# Substitutions in a nanobody designed against Q12XB4

The target is the protein with UniProt accession Q12XB4.

Target sequence: MLDFVGLGLFDEKDISLKGLEKIHNADKVYVEFYTSILMGTDLEKMEMLYKKKITVLSREDVEQHAEDWLVDAKDSNVVFLTGGDTMVSTTHVDLRLRAADMGIKTTLIHGASIASAICGLSGLQNYRFGKSVTIPHPYVSNRGVRVVSQTPYDTIKNNIEAGLHTAVFLDIDKDKGYMTVNQAMEILLEVEGKLGEGVMVDRLAVGIARAGSPSPVVKADYIEALRDYYLGGPLHIVVIPAELHFVEAEALVKLAGAPEGILENID

Starting nanobody (VHH), numbered sequentially along the chain: EVQLVESGGGVVQPGGSLRLSCAASGFTVSDYYLYWYRQAAGIERELIASIWSYGTTYYVDSVKGRFTISRDNSENTMYLQMNSLRAEDTGLYYCARVKYTYDSSGYRRYHFDHWGQGTLVTVSS

The two are predicted to dock like this:
Amino acid sequence: MLDFVGLGLFDEKDISLKGLEKIHNADKVYVEFYTSILMGTDLEKMEMLYKKKITVLSREDVEQHAEDWLVDAKDSNVVFLTGGDTMVSTTHVDLRLRAADMGIKTTLIHGASIASAICGLSGLQNYRFGKSVTIPHPYVSNRGVRVVSQTPYDTIKNNIEAGLHTAVFLDIDKDKGYMTVNQAMEILLEVEGKLGEGVMVDRLAVGIARAGSPSPVVKADYIEALRDYYLGGPLHIVVIPAELHFVEAEALVKLAGAPEGILENID
Amino acid sequence: EVQLVESGGGVVQPGGSLRLSCAASGFTVSDYYLYWYRQAAGIERELIASIWSYGTTYYVDSVKGRFTISRDNSENTMYLQMNSLRAEDTGLYYCARVKYTYDSSGYRRYHFDHWGQGTLVTVSS
Repeated sequence: MLDFVGLGLFDEKDISLKGLEKIHNADKVYVEFYTSILMGTDLEKMEMLYKKKITVLSREDVEQHAEDWLVDAKDSNVVFLTGGDTMVSTTHVDLRLRAADMGIKTTLIHGASIASAICGLSGLQNYRFGKSVTIPHPYVSNRGVRVVSQTPYDTIKNNIEAGLHTAVFLDIDKDKGYMTVNQAMEILLEVEGKLGEGVMVDRLAVGIARAGSPSPVVKADYIEALRDYYLGGPLHIVVIPAELHFVEAEALVKLAGAPEGILENID
Repeated sequence: EVQLVESGGGVVQPGGSLRLSCAASGFTVSDYYLYWYRQAAGIERELIASIWSYGTTYYVDSVKGRFTISRDNSENTMYLQMNSLRAEDTGLYYCARVKYTYDSSGYRRYHFDHWGQGTLVTVSS
């Protein structure tokens, strides 16, 4: 039997009691760290709390050699751990399909997802979110030209026109590091300077740091001001609101420190 | 000792091009925010362009599409490529290093802590 268990947002304590029970009853426990990062923990802390040996699988192990370890689930209890919620923003549905082809029963034990956490932290309604996007780190091409992706700007523009909020994920790179809200605001303003379409002019944004930690930061301000706000350490995410309902605007003012003047535009 | 030395100024006809350099010593250009300012006679210094430590660039409207700011980390130098020059671009061009501190509300306050001596650009027929 194969149980998929979500690890939640931040550290080893975010696992559900049901997930922990599955780990305790497992014959083998596997984890992958390539789809998500739990900033508040590591393998040693997980093994210590869960009191179980955990084998780390690479992307190749999961995507190319899955049957090498899936076979264990024919005759034993196997747990597969993933950060956040299982299946969310991953291709792991392929593992469920492969397991089914092998006659292996699968279950999902859910964890908290960043996709839902941003709604609670900001006070923005989940059904009012459109297509999400990632801002990639700019790079220098082989010809020495700085390349900045326009796709995040266009996605935000299209969502705003549809009255939908945008969840904006921030790139992670081994050399360039964890993109901050400050850097993301700089990129959006740089693209605005090139296009001149006004999408980022007087635009409210919400910066969120360390969701799921004991000390998350949620700050809303206009993009130019948020560019200059200290949110502390990683991981960061941005939300760009569209037209706000009164309760959403009130939440941003009272819970995220948004300028009170945004309430005047709701009437 | 922190120093900024501008070069590349000169006399050019309208529509011409110049490339200004800002050679830095005593610090690494990629670690700081760097700005170009210009000053025409009898006028306050005006911002032209900036490049930030992350590589993001900013231009005032009057130079967008004509001027390009860049840096070369191996030479520890910032550049300003100026194309399609106009008479109103005449002035003394400065580079400056900027640092920031955080105020009690968590917002950055920017401080110009070092300036070069400037390089003169004259656009005339």

All structures and changes in binding described here are computed predictions, not measurements.

## Candidate 1: Ser50→Tyr, Trp52→Tyr, Thr57→Ile

In silico, the affinity of a binder carrying Ser50→Tyr, Trp52→Tyr and Thr57→Ile is on par with the running best, here the starting design. All three positions lie in CDR2. Trp52 rests against the target's helical residues Glu186 and Arg227, whereas the smaller Tyr52 keeps only Glu186. Tyr50 just reaches Arg227, where serine has no lasting contact, and Ile57 grazes target Glu190 much as threonine does. The substitutions are not retained.

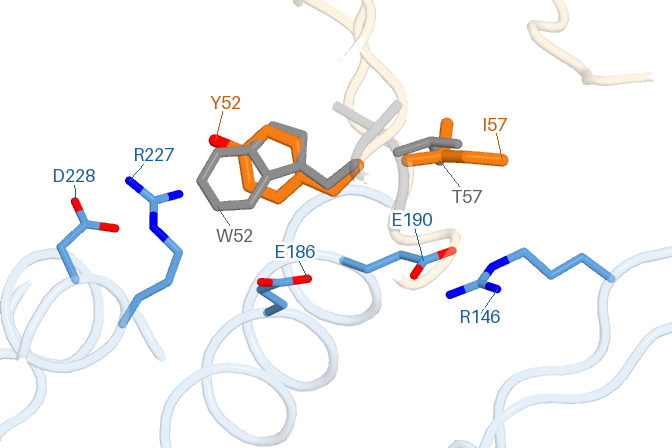
Trp52→Tyr and Thr57→Ile near target Glu186, Glu190 and Arg227, with old side chains in gray, new ones in orange and target residues in blue. Only one of the repeated predictions is pictured each time, with dashes for its possible hydrogen bonds; some don't hold up in repeat predictions, and the text doesn't count them.

## Candidate 2: Ser50→Tyr, Trp52→Tyr

With only Ser50→Tyr and Trp52→Tyr, the binder is predicted to perform like the running best. Tyr52 lies against target Glu186 and Arg227, as tryptophan does, and Tyr50 again brushes Arg227. The similarity to candidate 1 suggests that threonine and isoleucine serve about equally at binder position 57 in this background. The starting design stays in place.

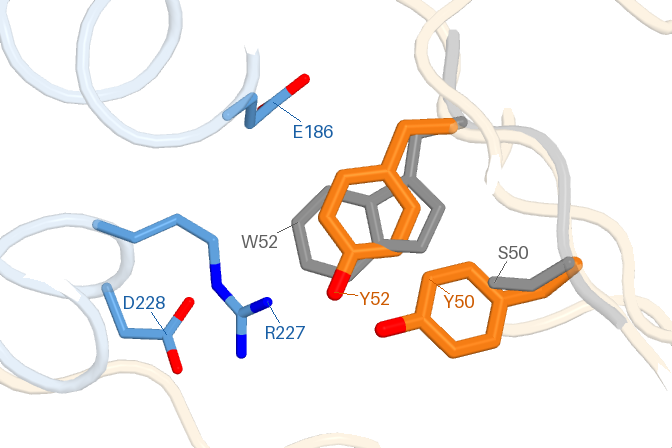
Trp52→Tyr and Ser50→Tyr with target Glu186, Arg227 and Asp228.

## Candidate 3: Trp52→Asp, Gly55→Glu, Thr57→His

The combination of Trp52→Asp, Gly55→Glu and Thr57→His is predicted to be strongly affinity-reducing. In the running best, Trp52 covers target Glu186 and Arg227, the Gly55 backbone hydrogen-bonds to target Arg146, and Thr57 skims target Glu190.

The candidate cannot be placed reliably on the target, so its contacts offer no explanation. Removing an aromatic ring while adding carboxylates near an acidic helix is plausibly unfavorable, but no substitution can be singled out. All three are discarded.

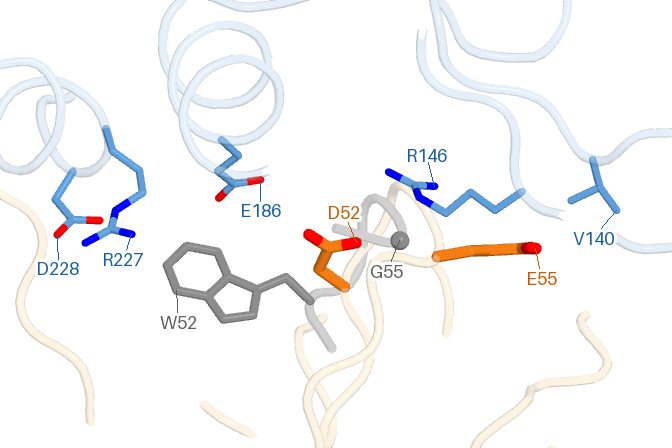
Trp52→Asp and Gly55→Glu with target Val140, Arg146, Glu186 and Arg227.

## Candidate 4: Trp52→Tyr

When Trp52→Tyr is the only substitution, the binder is expected to underperform the running best. Tyrosine keeps the contact with target Glu186 but loses Arg227, probably because it offers less surface than tryptophan. Candidate 2 differs only by also having Tyr50, which therefore appears to compensate for the smaller ring despite its own marginal contact. The lone substitution is not kept.

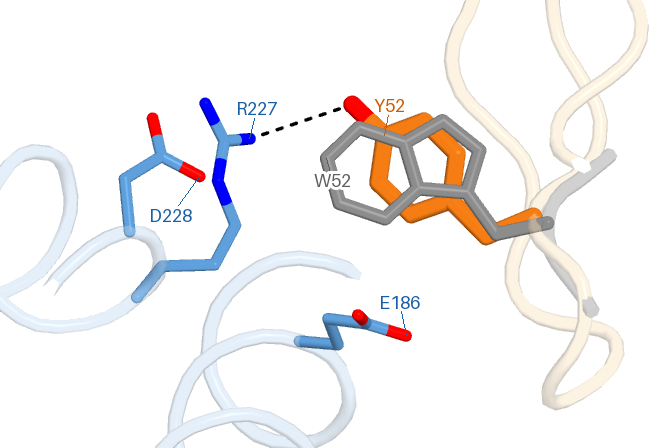
Trp52→Tyr with target Glu186, Arg227 and Asp228.

## Candidate 5: Ser50→Tyr, Trp52→Tyr, Lys99→Thr, Asp103→Asn, Ser104→Pro

The predicted affinity conferred by Ser50→Tyr, Trp52→Tyr, Lys99→Thr, Asp103→Asn and Ser104→Pro exceeds that of the running best. The tyrosines make the same contacts as in candidate 2, so the gain seems to require something among the three CDR3 substitutions. Yet none of those positions touches the target steadily, before or after.

Elsewhere, binder Arg108 gains a salt bridge to target Asp228, and binder Thr56 trades contact with target Glu190 for Ile187. An indirect effect on loop shape is possible. All five substitutions enter the new running best.

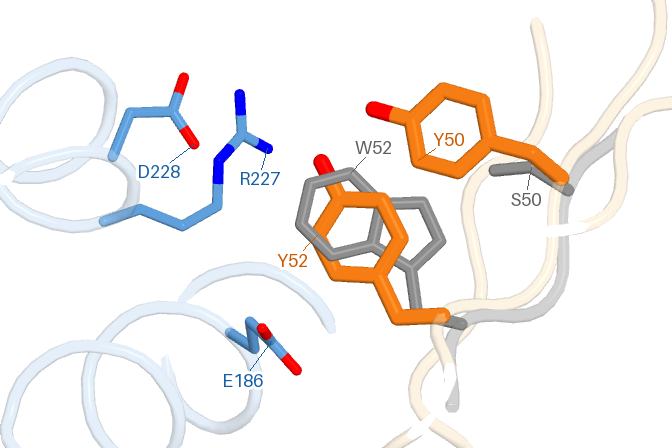
Trp52→Tyr and Ser50→Tyr beside target Glu186, Arg227 and Asp228.

## Candidate 6: Asn103→Asp

In silico, the Asn103→Asp variant's affinity improves greatly over the running best. This reversion restores a negative charge in CDR3, although neither amide nor carboxylate makes a stable contact with the target.

The new contacts appear in CDR2. Binder Thr56 regains target Glu190, while binder Tyr58 hydrogen-bonds to the backbone of target Glu186 and settles against Leu189. The gain belongs to Asp103, the only substitution, but the contacts do not show how it acts at a distance. This candidate becomes the running best.

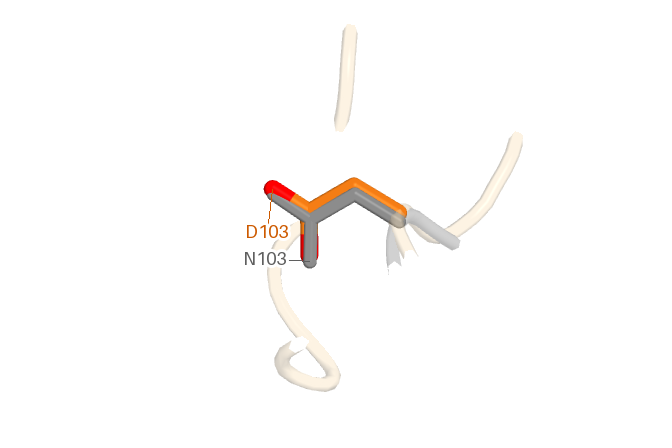
Asn103→Asp, with no target residue near enough to be drawn.

## Candidate 7: Thr99→Lys, Tyr102→Trp, Pro104→Ser

With Thr99→Lys, Tyr102→Trp and Pro104→Ser, the binder is predicted to fall far short of the running best. Of these CDR3 residues, only Tyr102 has a steady partner beforehand, the target loop residue Tyr230. The new contacts are unknown.

The bulkier tryptophan might fit poorly there. However, the two reversions alone would recreate candidate 2, which only matches the starting design, so they could also account for the loss. The set is rejected.

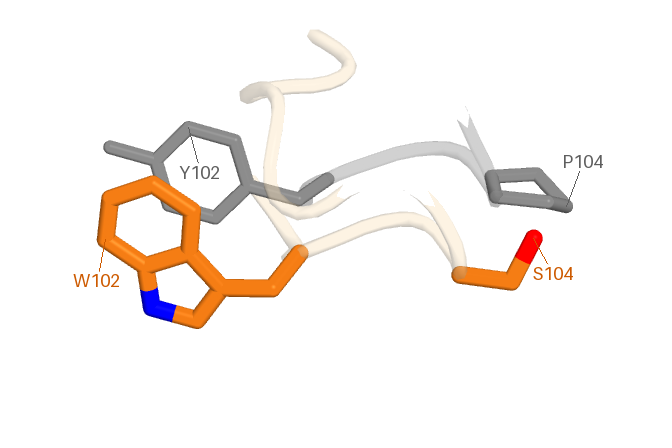
Tyr102→Trp and Pro104→Ser, with the old binder overlaid on the new pose and no target residue close enough to draw.

## Candidate 8: Tyr58→Arg, Thr99→Lys, Pro104→Ser

Together, Tyr58→Arg, Thr99→Lys and Pro104→Ser are computed to be affinity-reducing. Binder Tyr58 lies across target Glu186, Leu189 and Glu190 and hydrogen-bonds to the Glu186 backbone. Arg58 keeps only Leu189 from that patch and forms a salt bridge with target Glu224, while approaching the like-charged target Arg227.

Lost packing and repulsion may offset the salt bridge. The reversions at 99 and 104 make no steady contact, but they are shared with candidate 7 and may be responsible instead. The running best is unchanged.

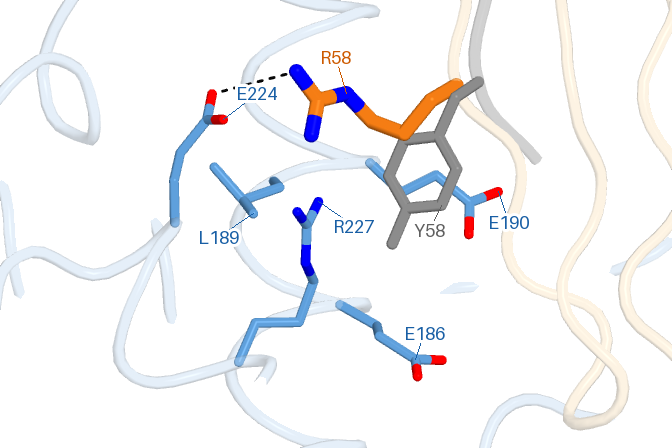
Tyr58→Arg with target Glu186, Leu189, Glu190, Glu224 and Arg227.

## Candidate 9: Thr57→His, Tyr58→Phe, Pro104→Ser, His111→Tyr

When Thr57→His, Tyr58→Phe, Pro104→Ser and His111→Tyr are included, the binder is expected to track the running best closely. In the running best, Thr57 now hydrogen-bonds to target Glu190 through backbone and side chain; His57 leans on target Arg146 instead. Phe58 preserves the ring's packing without tyrosine's hydrogen bond, and binder positions 104 and 111 have no lasting target contact.

The bond from binder Gly55 to target Arg146 disappears, as does the salt bridge from binder Arg108 to target Asp228. Gains and losses may cancel, and the candidate is not adopted.

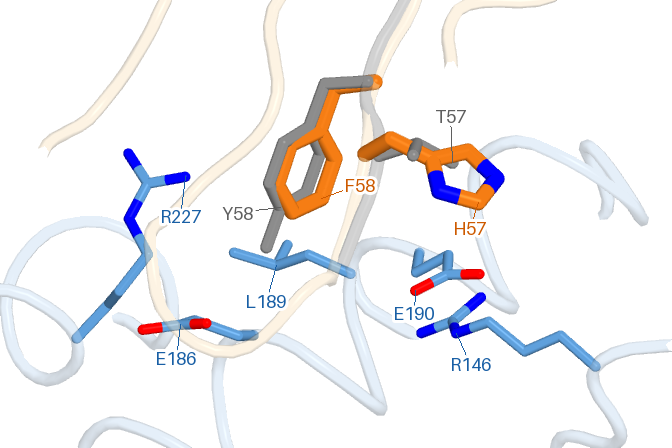
Tyr58→Phe and Thr57→His with target Arg146, Glu186, Leu189 and Glu190.

## Candidate 10: Tyr58→Phe, Pro104→Ser

The modelled affinity conferred by Tyr58→Phe and Pro104→Ser exceeds that of the running best. Phe58 gives up the hydrogen bond to the target backbone but still covers target Glu186, Leu189 and Glu190. The hydroxyl thus seems dispensable, perhaps because leucine and the glutamates' methylene groups suit a nonpolar ring.

Binder position 104 has no steady contact either way, and the two effects cannot be separated. Both substitutions are carried forward.

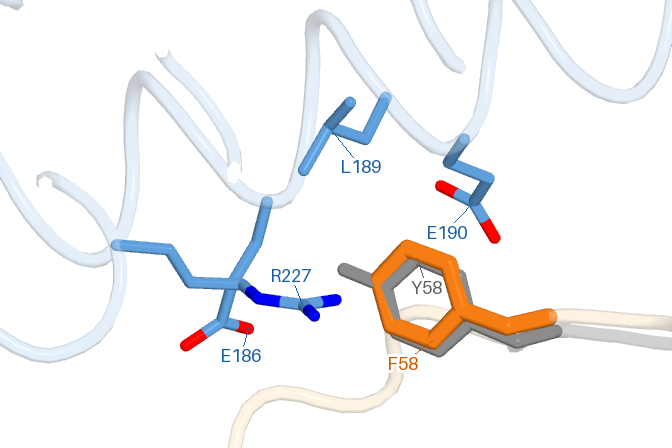
Tyr58→Phe with target Glu186, Leu189, Glu190 and Arg227.

## Candidate 11: Thr57→His, Thr99→Lys, His111→Tyr

In silico, the variant with Thr57→His, Thr99→Lys and His111→Tyr has an affinity level with the running best. His57 exchanges threonine's hydrogen bonds for glancing contacts with target Arg146 and Glu190, and binder framework residue Lys64 leaves target Gly193. Binder positions 99 and 111 remain without stable partners. The contacts do not explain why these losses cost so little. The running best stands.

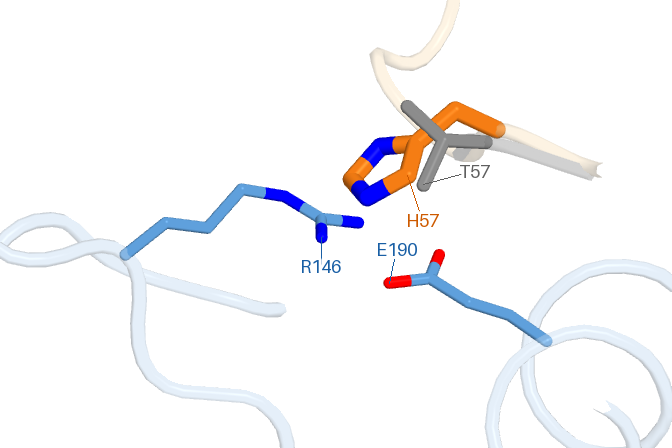
Thr57→His with target Arg146 and Glu190.

## Candidate 12: Tyr50→Phe, Thr57→His, Thr99→Lys

With Tyr50→Phe, Thr57→His and Thr99→Lys, the binder is predicted to underperform the running best by a wide margin. No dependable bound structure emerges. Because candidate 11 tolerates His57 and Lys99, suspicion falls on removal of the Tyr50 hydroxyl, though it is not tested alone. The faint contact between Tyr50 and target Arg227 does not explain so large a drop. The candidate is discarded.

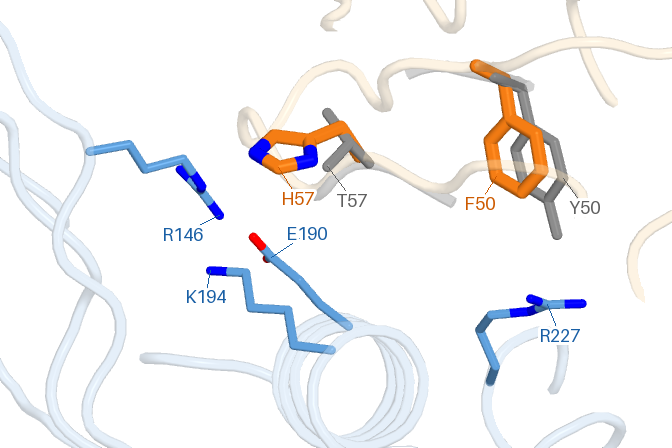
Thr57→His and Tyr50→Phe with target Arg146, Glu190, Lys194 and Arg227.

## Candidate 13: Ser53→Thr, Thr57→His, Thr99→Lys

As a group, Ser53→Thr, Thr57→His and Thr99→Lys are predicted to be affinity-neutral. Binder positions 53 and 99 do not engage the target steadily, and the added methyl group at 53 appears to be accommodated. His57 again loses threonine's hydrogen bonds and only skims target Arg146 and Glu190. Binder Tyr54 and Lys64 lose contact with target Glu186 and Gly193, respectively, at no evident net cost. Nothing is carried forward.

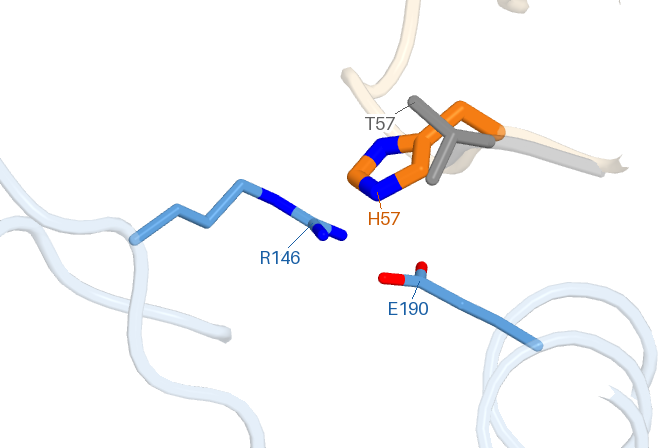
Thr57→His beside target Arg146 and Glu190.

## Candidate 14: Thr57→His, Thr99→Arg

When Thr57→His and Thr99→Arg are included, the binder is expected to stay close to the running best. His57 rests on target Arg146 rather than bonding to Glu190, and Arg99, like threonine, finds no steady partner. Binder Arg108 loses its salt bridge to target Asp228 but gains contact with Asn182. The new packing may balance the lost polar interactions. The running best is kept.

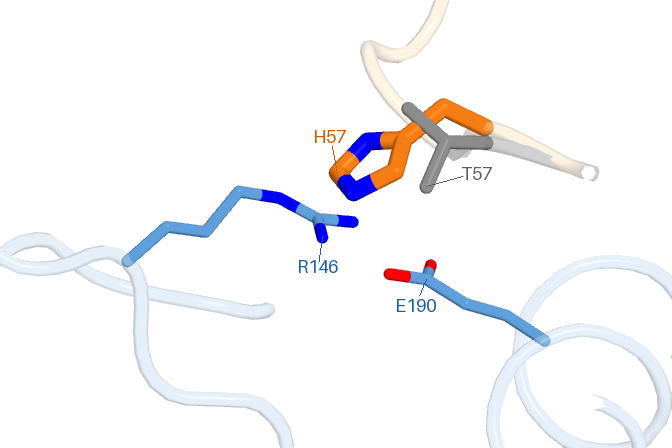
Thr57→His near target Arg146 and Glu190.

## Candidate 15: Thr56→Lys

The predicted affinity conferred by Thr56→Lys trails that of the running best by a large margin. Binder Thr56 hydrogen-bonds to target Glu186 and nestles against both Glu186 and Glu190. Lysine would seem to complement those charges, yet the candidate has no reliable bound structure. A likely inference is that the site needs threonine's compact shape or hydroxyl, which a long, flexible cation cannot replace. The substitution is rejected.

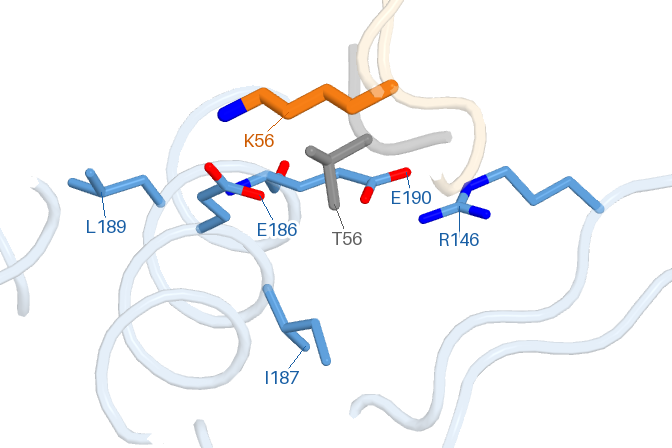
Thr56→Lys with target Arg146, Glu186, Ile187, Leu189 and Glu190.

## The final design and what the target favors

Candidate 10 is the best design overall, differing from the start by Ser50→Tyr, Trp52→Tyr, Tyr58→Phe and Lys99→Thr. Its predicted binding is far better than the starting design's, and its interface is modelled with confidence.

Final sequence: EVQLVESGGGVVQPGGSLRLSCAASGFTVSDYYLYWYRQAAGIERELIAYIYSYGTTFYVDSVKGRFTISRDNSENTMYLQMNSLRAEDTGLYYCARVTYTYDSSGYRRYHFDHWGQGTLVTVSS

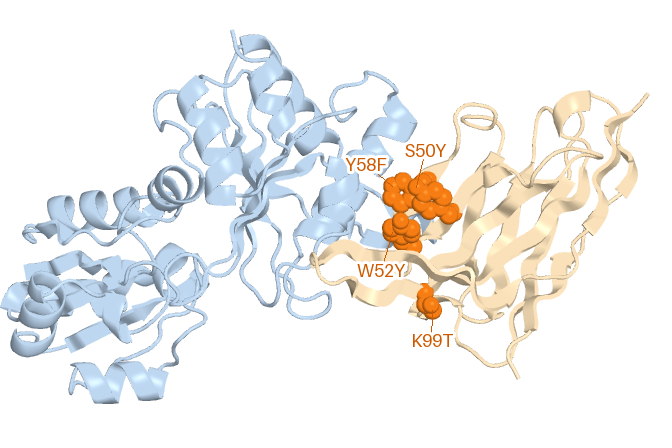
The final complex, with the target in pale blue, the binder in pale orange and side chains that differ from the start as orange spheres.

In CDR2, the predictions favor aromatic rings and small hydroxyl-bearing side chains along the target's acidic helix. Binder Tyr52 spans target Glu186 and Arg227, apparently supported by binder Tyr50. Tyr54 hydrogen-bonds to target His137 and lies against Pro138, Gln183, Glu186 and Ile187. Thr56 and Thr57 hydrogen-bond to target Glu186 and Glu190, respectively, although position 57 appears more tolerant. Phe58 supplies a nonpolar face over target Leu189 and the nearby glutamates.

In CDR3, the modelled interface rests on residues present from the start. Binder Tyr102 contacts target Tyr230, whose backbone pairs with that of binder Gly106. Tyr107 hydrogen-bonds to target Lys219 and Asp221, while binder Arg108 and Tyr110 hold target Asp228 through charge and hydrogen bonding. Of these, only Tyr102 is varied, so alternatives at the others remain untested. Away from direct contact, the predictions strongly prefer aspartate to asparagine at binder position 103, whereas the contribution of Thr99 is unresolved.

The predictions argue against lysine at binder position 56 and against Tyr52 without Tyr50. With less certainty, because the substitutions come in groups, they also disfavor acidic residues at 52 and 55 and loss of the hydroxyl at 50.